# Designing a nanobody against an SH3 domain-containing protein

The target is an SH3 domain-containing protein from Mannheimia.

Target sequence: MKLKITVDHKGEGAFPLFKQGSKIHLGKECDRYPNWFSCEIAGYTTYVPRHFVAQGKLLCDYNPTELAVKKDEIVNLIELCYGWAIVERDKDVGWLPCDILISNI

Starting nanobody, numbered sequentially rather than by an antibody scheme: QVQLQESGGGLVQAGGSLRLSCAASGSNIIIGDVTWYRQAPGKQREWVATMFLSGRIGYASSVEGRFTLSRDNAKNTVYLQMNSLKPEDTAVYYCNLQTIDDSYWGQGTQVTVSS

Predicted complex (target, then binder):
Amino acid sequence: MKLKITVDHKGEGAFPLFKQGSKIHLGKECDRYPNWFSCEIAGYTTYVPRHFVAQGKLLCDYNPTELAVKKDEIVNLIELCYGWAIVERDKDVGWLPCDILISNI
Amino acid sequence: QVQLQESGGGLVQAGGSLRLSCAASGSNIIIGDVTWYRQAPGKQREWVATMFLSGRIGYASSVEGRFTLSRDNAKNTVYLQMNSLKPEDTAVYYCNLQTIDDSYWGQGTQVTVSS
């Protein structure tokens, strides 16, 4: 599915790939994005969707890095996750909030 | 328009089983994430389980090992199989479909687990 960017997004964070089974400590649930939790993992502070974690461990590989994009760019949808999307632009993969995305007819 | 209809709720004794259904009309259920939530009277809504667009599934720790999500694409339906039910599972269960553009909710189905 192709999506169009509605506003520039600078992208935040540069995170490594966190491996399945990594120890992770959950903090508070995000007020703006339900089901996203603050967390600490491998010395980083970031956010994680609740379904990626059980019993203090990651259930899958996870890279929370956001993609930098400009208005009117086209990206391919990979996955939805509680108001965020994993998208692909050429070889680049990253997270974007659904708030800045629309379906591209 | 997209509509979701939950069904399969009812009264069951502790240790019993129920299967909930979330049937979609007006759109394919595979265009987004399908989530089950539950809410008991006087309590906040609780996340139960999600089937993601990729087909990956996540469960709340309180239900993992007892509840199972599945999907029948031909029937445009997601199922929640609930085994080893406990009185604390008593709630109204809601189905949600989250797409890029919109969020759709069903009316809810009551599950009551007696001791």

All structures and changes in binding described here come from computation, not experiment.

## 1. What does T35P do in the binder's CDR1?

Predicted affinity is lower, so the starting design remains the running best. Neither version settles into a reliable pose, so contacts cannot explain the drop. Proline lacks a backbone NH and restricts the chain, which may disturb the nanobody's fold here.

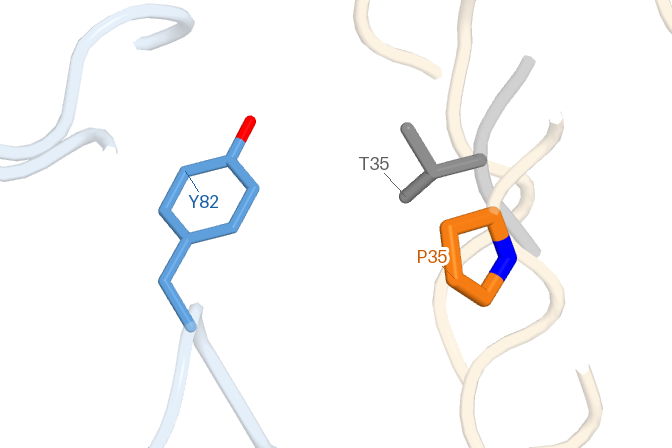
T35P near target Tyr82, with the old side chain gray, the new one orange and target residues blue. Dashes in these pictures mark polar contacts in a single prediction; the discussion ignores those that don't recur across predictions.

## 2. How does T50Y/I100V fare?

Predicted affinity is about the same, and the starting design stays. The pair adds an aromatic ring to CDR2 and trims a methyl group from CDR3, but the binder's placement remains uncertain.

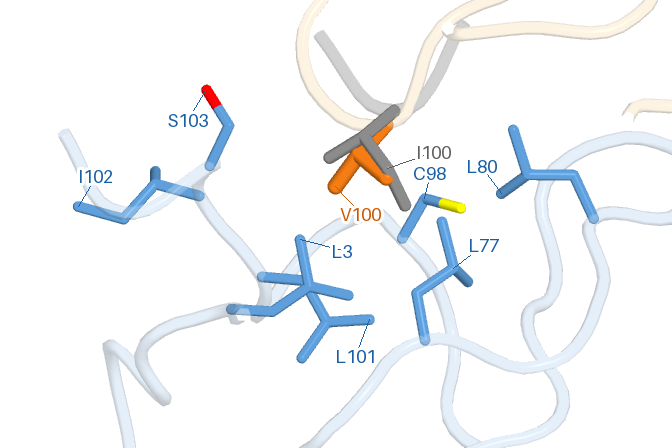
I100V with target Leu3, Leu77, Leu80, Cys98 and Leu101.

## 3. What follows from D33G/D101E?

The pair gives lower predicted affinity and is dropped. It removes an acidic side chain from CDR1 and lengthens one in CDR3. With no dependable pose before or after, the cause is unclear.

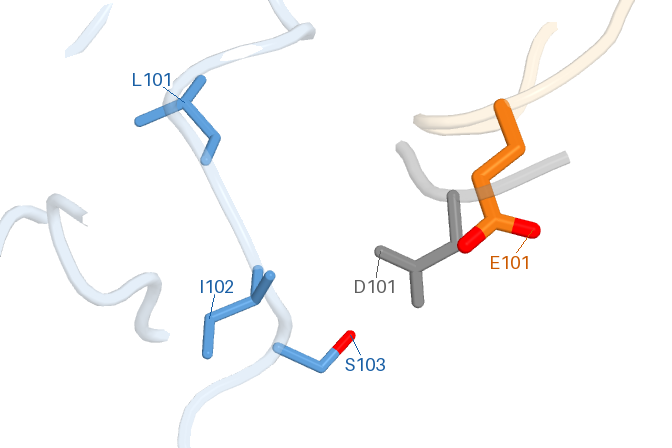
D101E beside target Leu101, Ile102 and Ser103.

## 4. What happens with G58F/Q98E?

Predicted affinity is higher, and this becomes the running best. A defined pose emerges, with the binder's Phe58 in CDR2 lying against target His51, Phe52, Leu59 and Cys60. In CDR3, Glu98 grazes target Leu80 and Gly83. A ring plausibly suits that largely nonpolar patch where glycine offered no side chain, though this trial cannot divide the credit.

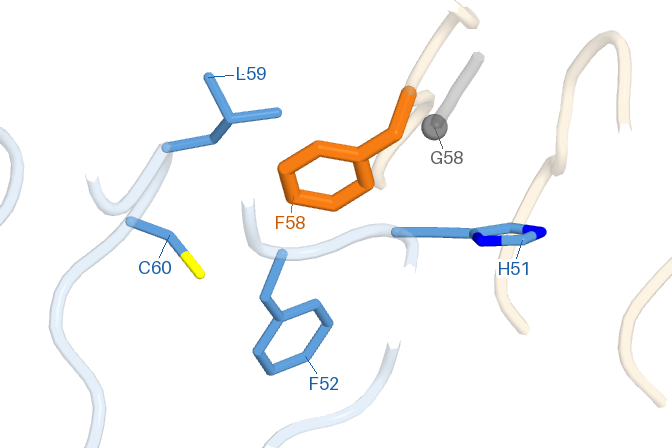
G58F among target His51, Phe52, Leu59 and Cys60.

## 5. What is the effect of I31K/R56S?

Predicted affinity is much lower, and the running best stands. The binder's Ile31 in CDR1 had no consistent contact, but Arg56 in CDR2 formed a salt bridge with target Glu79, which short, neutral serine cannot replace. That may be why the pose becomes uncertain, although the new lysine could contribute.

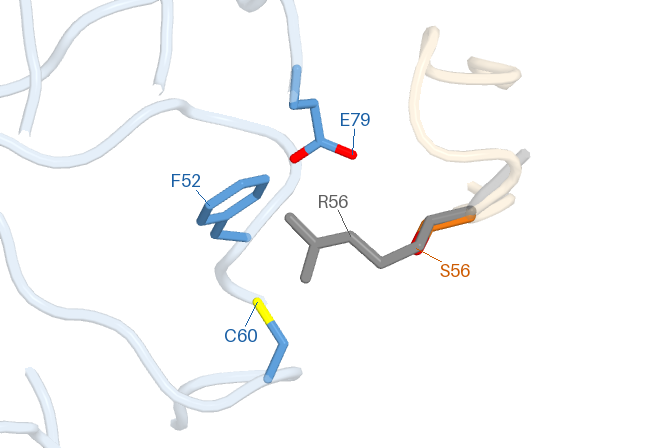
R56S laid onto the earlier design's pose, with target Phe52, Cys60 and Glu79.

## 6. How does the binder respond to R56I/E98Y?

Its predicted affinity is far lower, with no reliable pose, and both mutations are discarded. Isoleucine cannot form the salt bridge to target Glu79, and a bulky tyrosine replaces the glutamate that brushed target Leu80 and Gly83. Two large drops now involve Arg56, suggesting its charge matters, though neither isolates it.

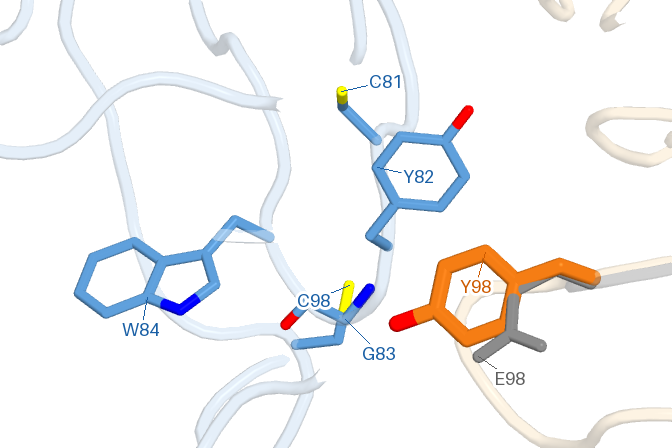
E98Y laid onto the earlier design's pose, near target Cys81, Tyr82, Gly83 and Trp84.

## 7. What does F58W do in CDR2?

Predicted affinity is lower, so the binder keeps Phe58. Tryptophan still meets target His51 and Leu59 but loses target Phe52 and Cys60. The binder's own Phe52 also loses contact with target Phe52 and Glu79, and its Leu53 with target Glu79. The larger ring seems to fit poorly and displace the neighbouring loop.

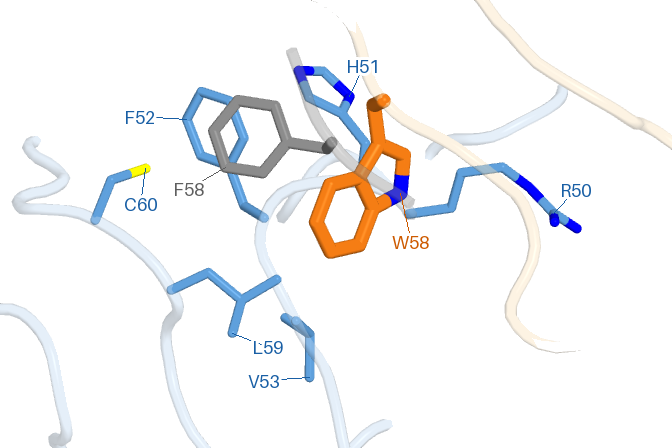
F58W with target His51, Phe52, Leu59 and Cys60.

## 8. And F52L, in the same loop?

This mutation brings higher predicted affinity and joins the running best. The binder's Phe52 rested against target Phe52, Glu79, Cys81 and Tyr82, whereas leucine meets target His51, Glu79 and Cys81. The smaller, more flexible side chain may sit more comfortably between the target's helix and strand, even with a narrower reach.

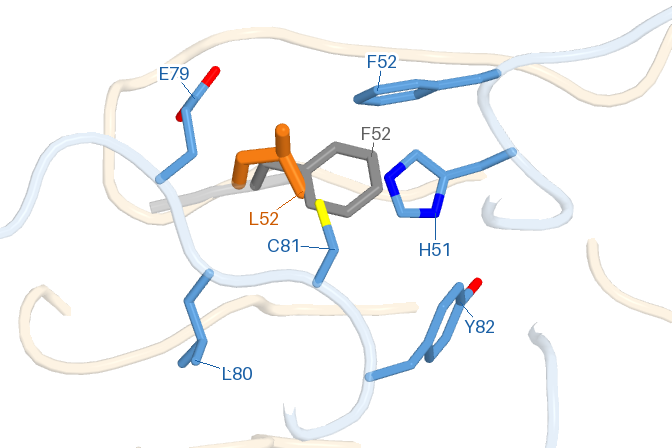
F52L with target His51, Phe52, Glu79, Cys81 and Tyr82.

## 9. What comes of G32Y in CDR1?

Predicted affinity is much lower, and glycine stays. The binder's Gly32 just brushed target Leu80, and with tyrosine there is no dependable pose. There may be no room for a large side chain, or the loop may need a backbone shape that glycine adopts easily.

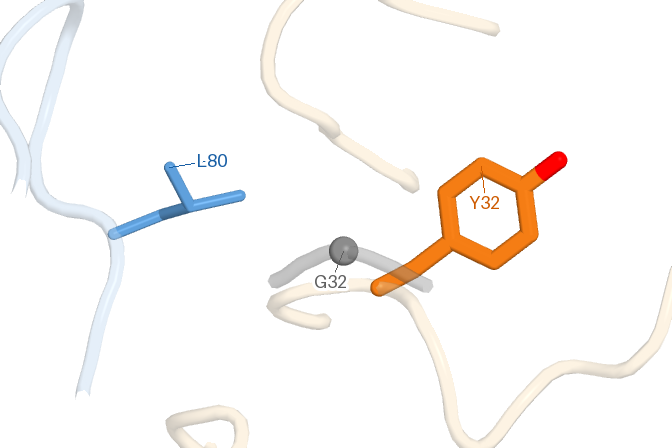
G32Y next to target Leu80.

## 10. How does E98M compare in CDR3?

It has lower predicted affinity, so the binder retains Glu98. Both side chains lightly touch target Leu80, Tyr82 and Gly83, but with methionine the binder's Leu52 loses target Cys81. These contacts explain little, though a carboxylate may suit the backbone of this target loop better than a nonpolar chain.

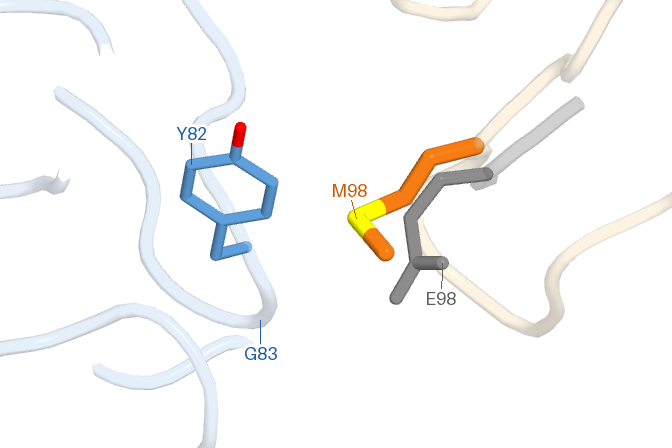
E98M beside target Tyr82 and Gly83.

## 11. What does G32K/L52I do?

Predicted affinity is far lower, and the running best is unchanged. The binder's Gly32 lay near target Leu80 and its Leu52 against target His51, Glu79 and Cys81, but the variant has no clear placement. Lysine may crowd position 32, as tyrosine perhaps did, or isoleucine's branch near the backbone may fit poorly at 52.

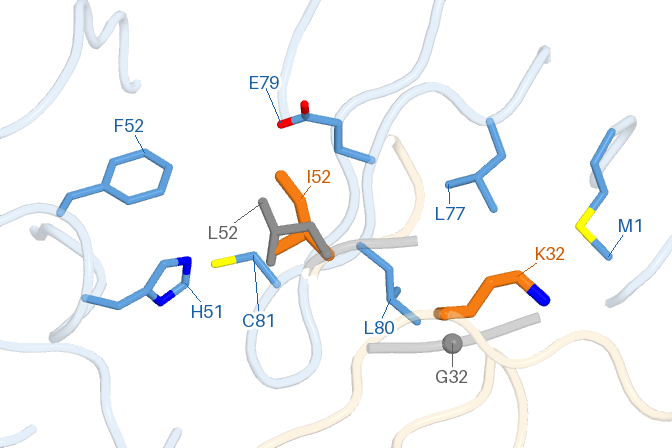
L52I and G32K with target His51, Glu79, Leu80 and Cys81.

## 12. Where does D33T/T99L lead?

Predicted affinity is much higher, and both mutations enter the running best. In CDR1, Asp33 leaned on target Leu80, while Thr33 hydrogen-bonds to that residue's backbone. In CDR3, Leu99 only grazes target Leu80, as threonine did.

Elsewhere, the binder's Thr50 gains contact with target His51, Ser54 gains a backbone hydrogen bond with target Glu79, and Glu98 bonds to the backbone of target Tyr82. The binder's Leu52 loses target Cys81. Trading a charge for a hydroxyl beside a leucine may let the binder sit more snugly, but neither mutation is tested alone.

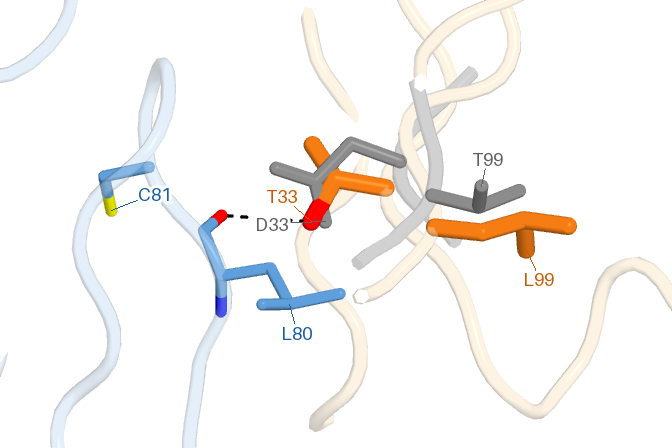
D33T and T99L near target Leu80 and Cys81.

## 13. What changes with F58A?

Predicted affinity is lower, and the binder again keeps Phe58. Alanine reaches only target His51, giving up target Phe52, Leu59 and Cys60, and the binder's Ser61 loses target Gln55. New hydrogen bonds from binder Tyr37 to target Asn35 and binder Thr50 to target Tyr82 do not compensate, nor does binder Arg56 meeting target Cys60. With both alanine and tryptophan scoring below it, phenylalanine appears well sized for this patch.

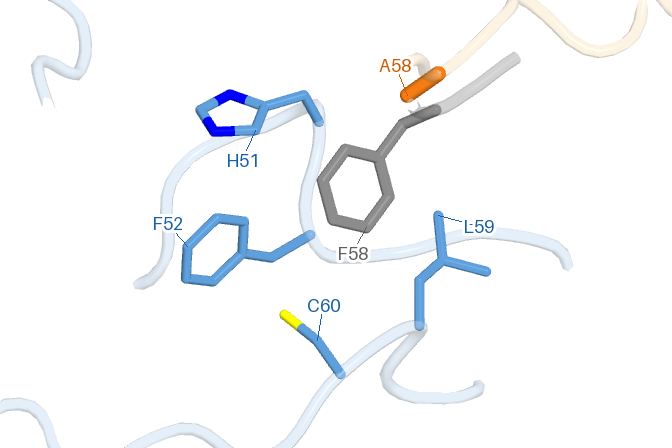
F58A facing target His51, Phe52, Leu59 and Cys60.

## 14. What does I100V do on its own?

Predicted affinity is essentially unchanged, and Ile100 stays in CDR3. Isoleucine contacts target Leu3, Cys98 and Leu101, while valine keeps both leucines and swaps Cys98 for Leu80. This hydrophobic surface seems to accept either branched side chain.

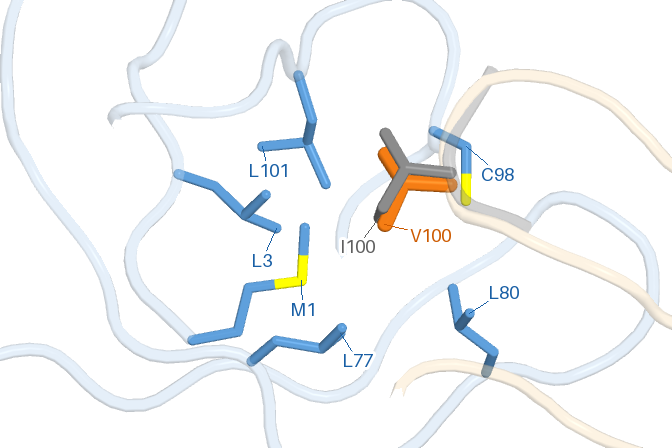
I100V among target Leu3, Leu80, Cys98 and Leu101.

## 15. How does T33R/E98D turn out?

The result is far lower predicted affinity and an uncertain pose, so neither mutation is kept. The binder's Thr33 bonded to the backbone of target Leu80, and its Glu98 rested on target Tyr82 while bonding to the backbone there and at Gly83. Arginine may be too large at 33, or aspartate too short at 98 despite keeping the charge.

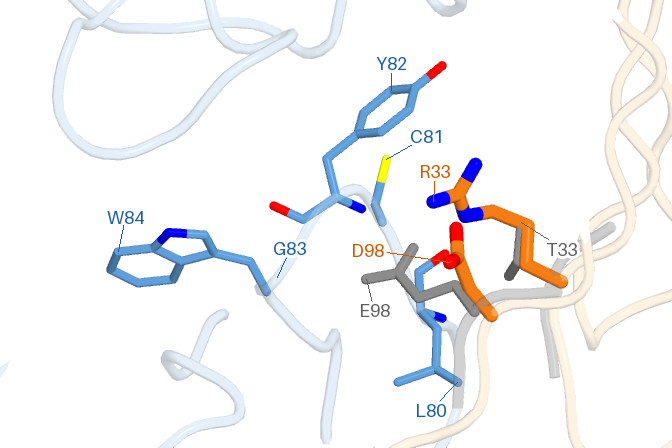
E98D and T33R near target Leu80, Cys81, Tyr82 and Gly83.

## 16. What about F58Y/E98K?

Predicted affinity is much lower, no reliable pose remains, and the running best holds. Tyrosine adds a hydroxyl to the ring that lay against target His51, Phe52, Leu59 and Cys60. Lysine reverses the charge at 98 and cannot accept hydrogen bonds from the backbone of target Tyr82 and Gly83. Either change could be responsible.

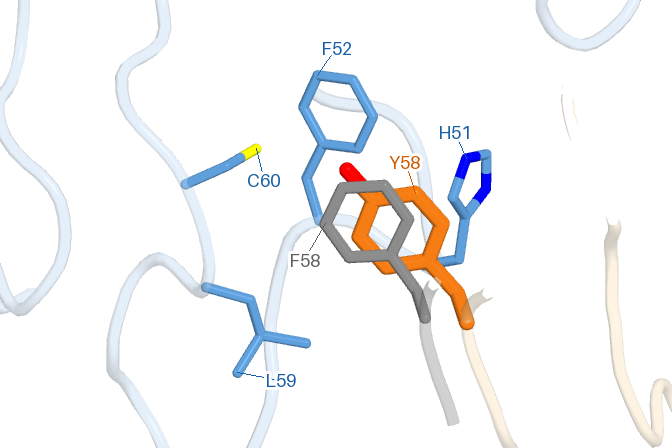
F58Y with target His51, Phe52, Leu59 and Cys60.

## 17. What is the result of T50I in CDR2?

Predicted affinity is higher, making this the running best. The binder's Thr50 touched target His51, and isoleucine reaches target Tyr82 as well. A larger, nonpolar side chain probably fills the space between these rings better.

In the binder's framework, Tyr37 gains a hydrogen bond to target Asn35 and Trp47 one to target Tyr82. The binder's Glu98 also meets target Cys81, while its Ile31 loses target Met1 and its Ser61 loses target Gln55.

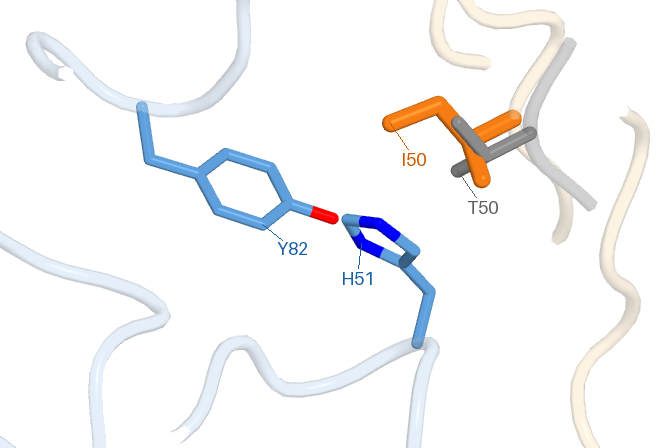
T50I with target His51 and Tyr82.

## 18. How does F58D/E98V fare?

Predicted affinity is far lower, and the pair is set aside. The binder's Phe58 covered target His51, Phe52 and Leu59, and its Glu98 lay along target Leu80, Cys81 and Tyr82, bonding to the backbone of Tyr82 and Gly83. Aspartate brings charge to a largely nonpolar patch, and valine's side chain cannot hydrogen-bond. Either could explain why the pose becomes uncertain.

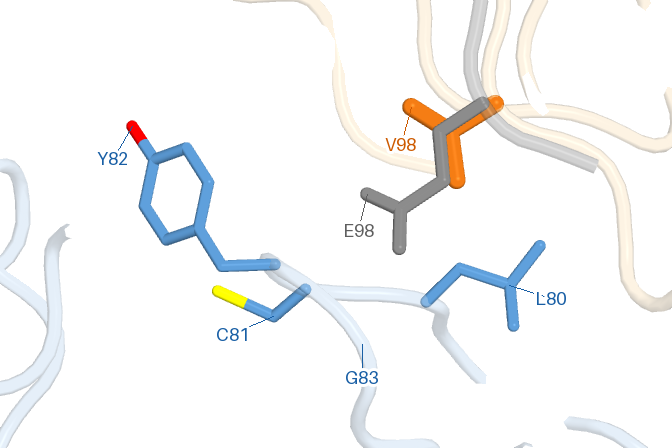
E98V beside target Leu80, Cys81, Tyr82 and Gly83.

## The best design and what the target wants

The best design comes from trial 17. It carries D33T/T50I/F52L/G58F/Q98E/T99L and has a confidently modelled interface, with much higher predicted affinity than the start.

Its sequence: QVQLQESGGGLVQAGGSLRLSCAASGSNIIIGTVTWYRQAPGKQREWVAIMLLSGRIFYASSVEGRFTLSRDNAKNTVYLQMNSLKPEDTAVYYCNLELIDDSYWGQGTQVTVSS

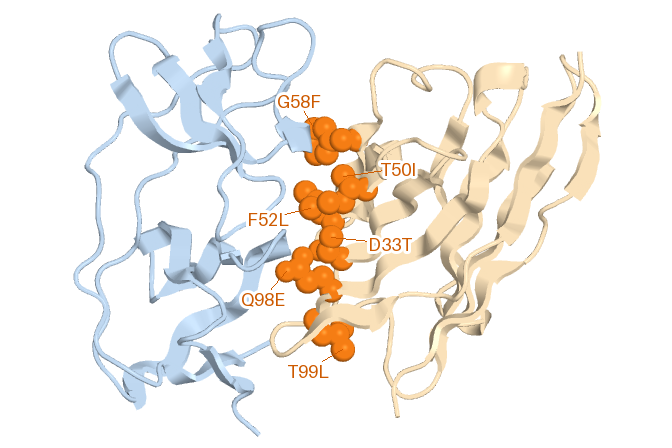
The whole final complex, with the target pale blue, the binder pale orange and side chains that differ from the start as orange spheres.

The predictions favor well-fitted nonpolar side chains around target His51: phenylalanine at binder position 58, leucine at 52 and isoleucine at 50, each supported by a single mutation. Framework Trp47 also packs against target Arg50 and His51. On a second hydrophobic surface, around target Leu3 and Leu101, binder position 100 takes isoleucine or valine.

Along the target's stretch from Glu79 to Gly83, the predictions favor polar partners. The binder's Arg56 and Ser54 engage Glu79, its Thr33 bonds to the backbone of Leu80, and its Glu98 to the backbone of Tyr82 and Gly83. Much of this evidence comes from paired mutations, so individual contributions are less certain.

The predictions argue against a large side chain at binder position 32, proline at 35, a much larger or smaller residue at 58, and replacing Glu98. Losing the positive charge at 56 also looks risky, though it is only tried alongside other mutations.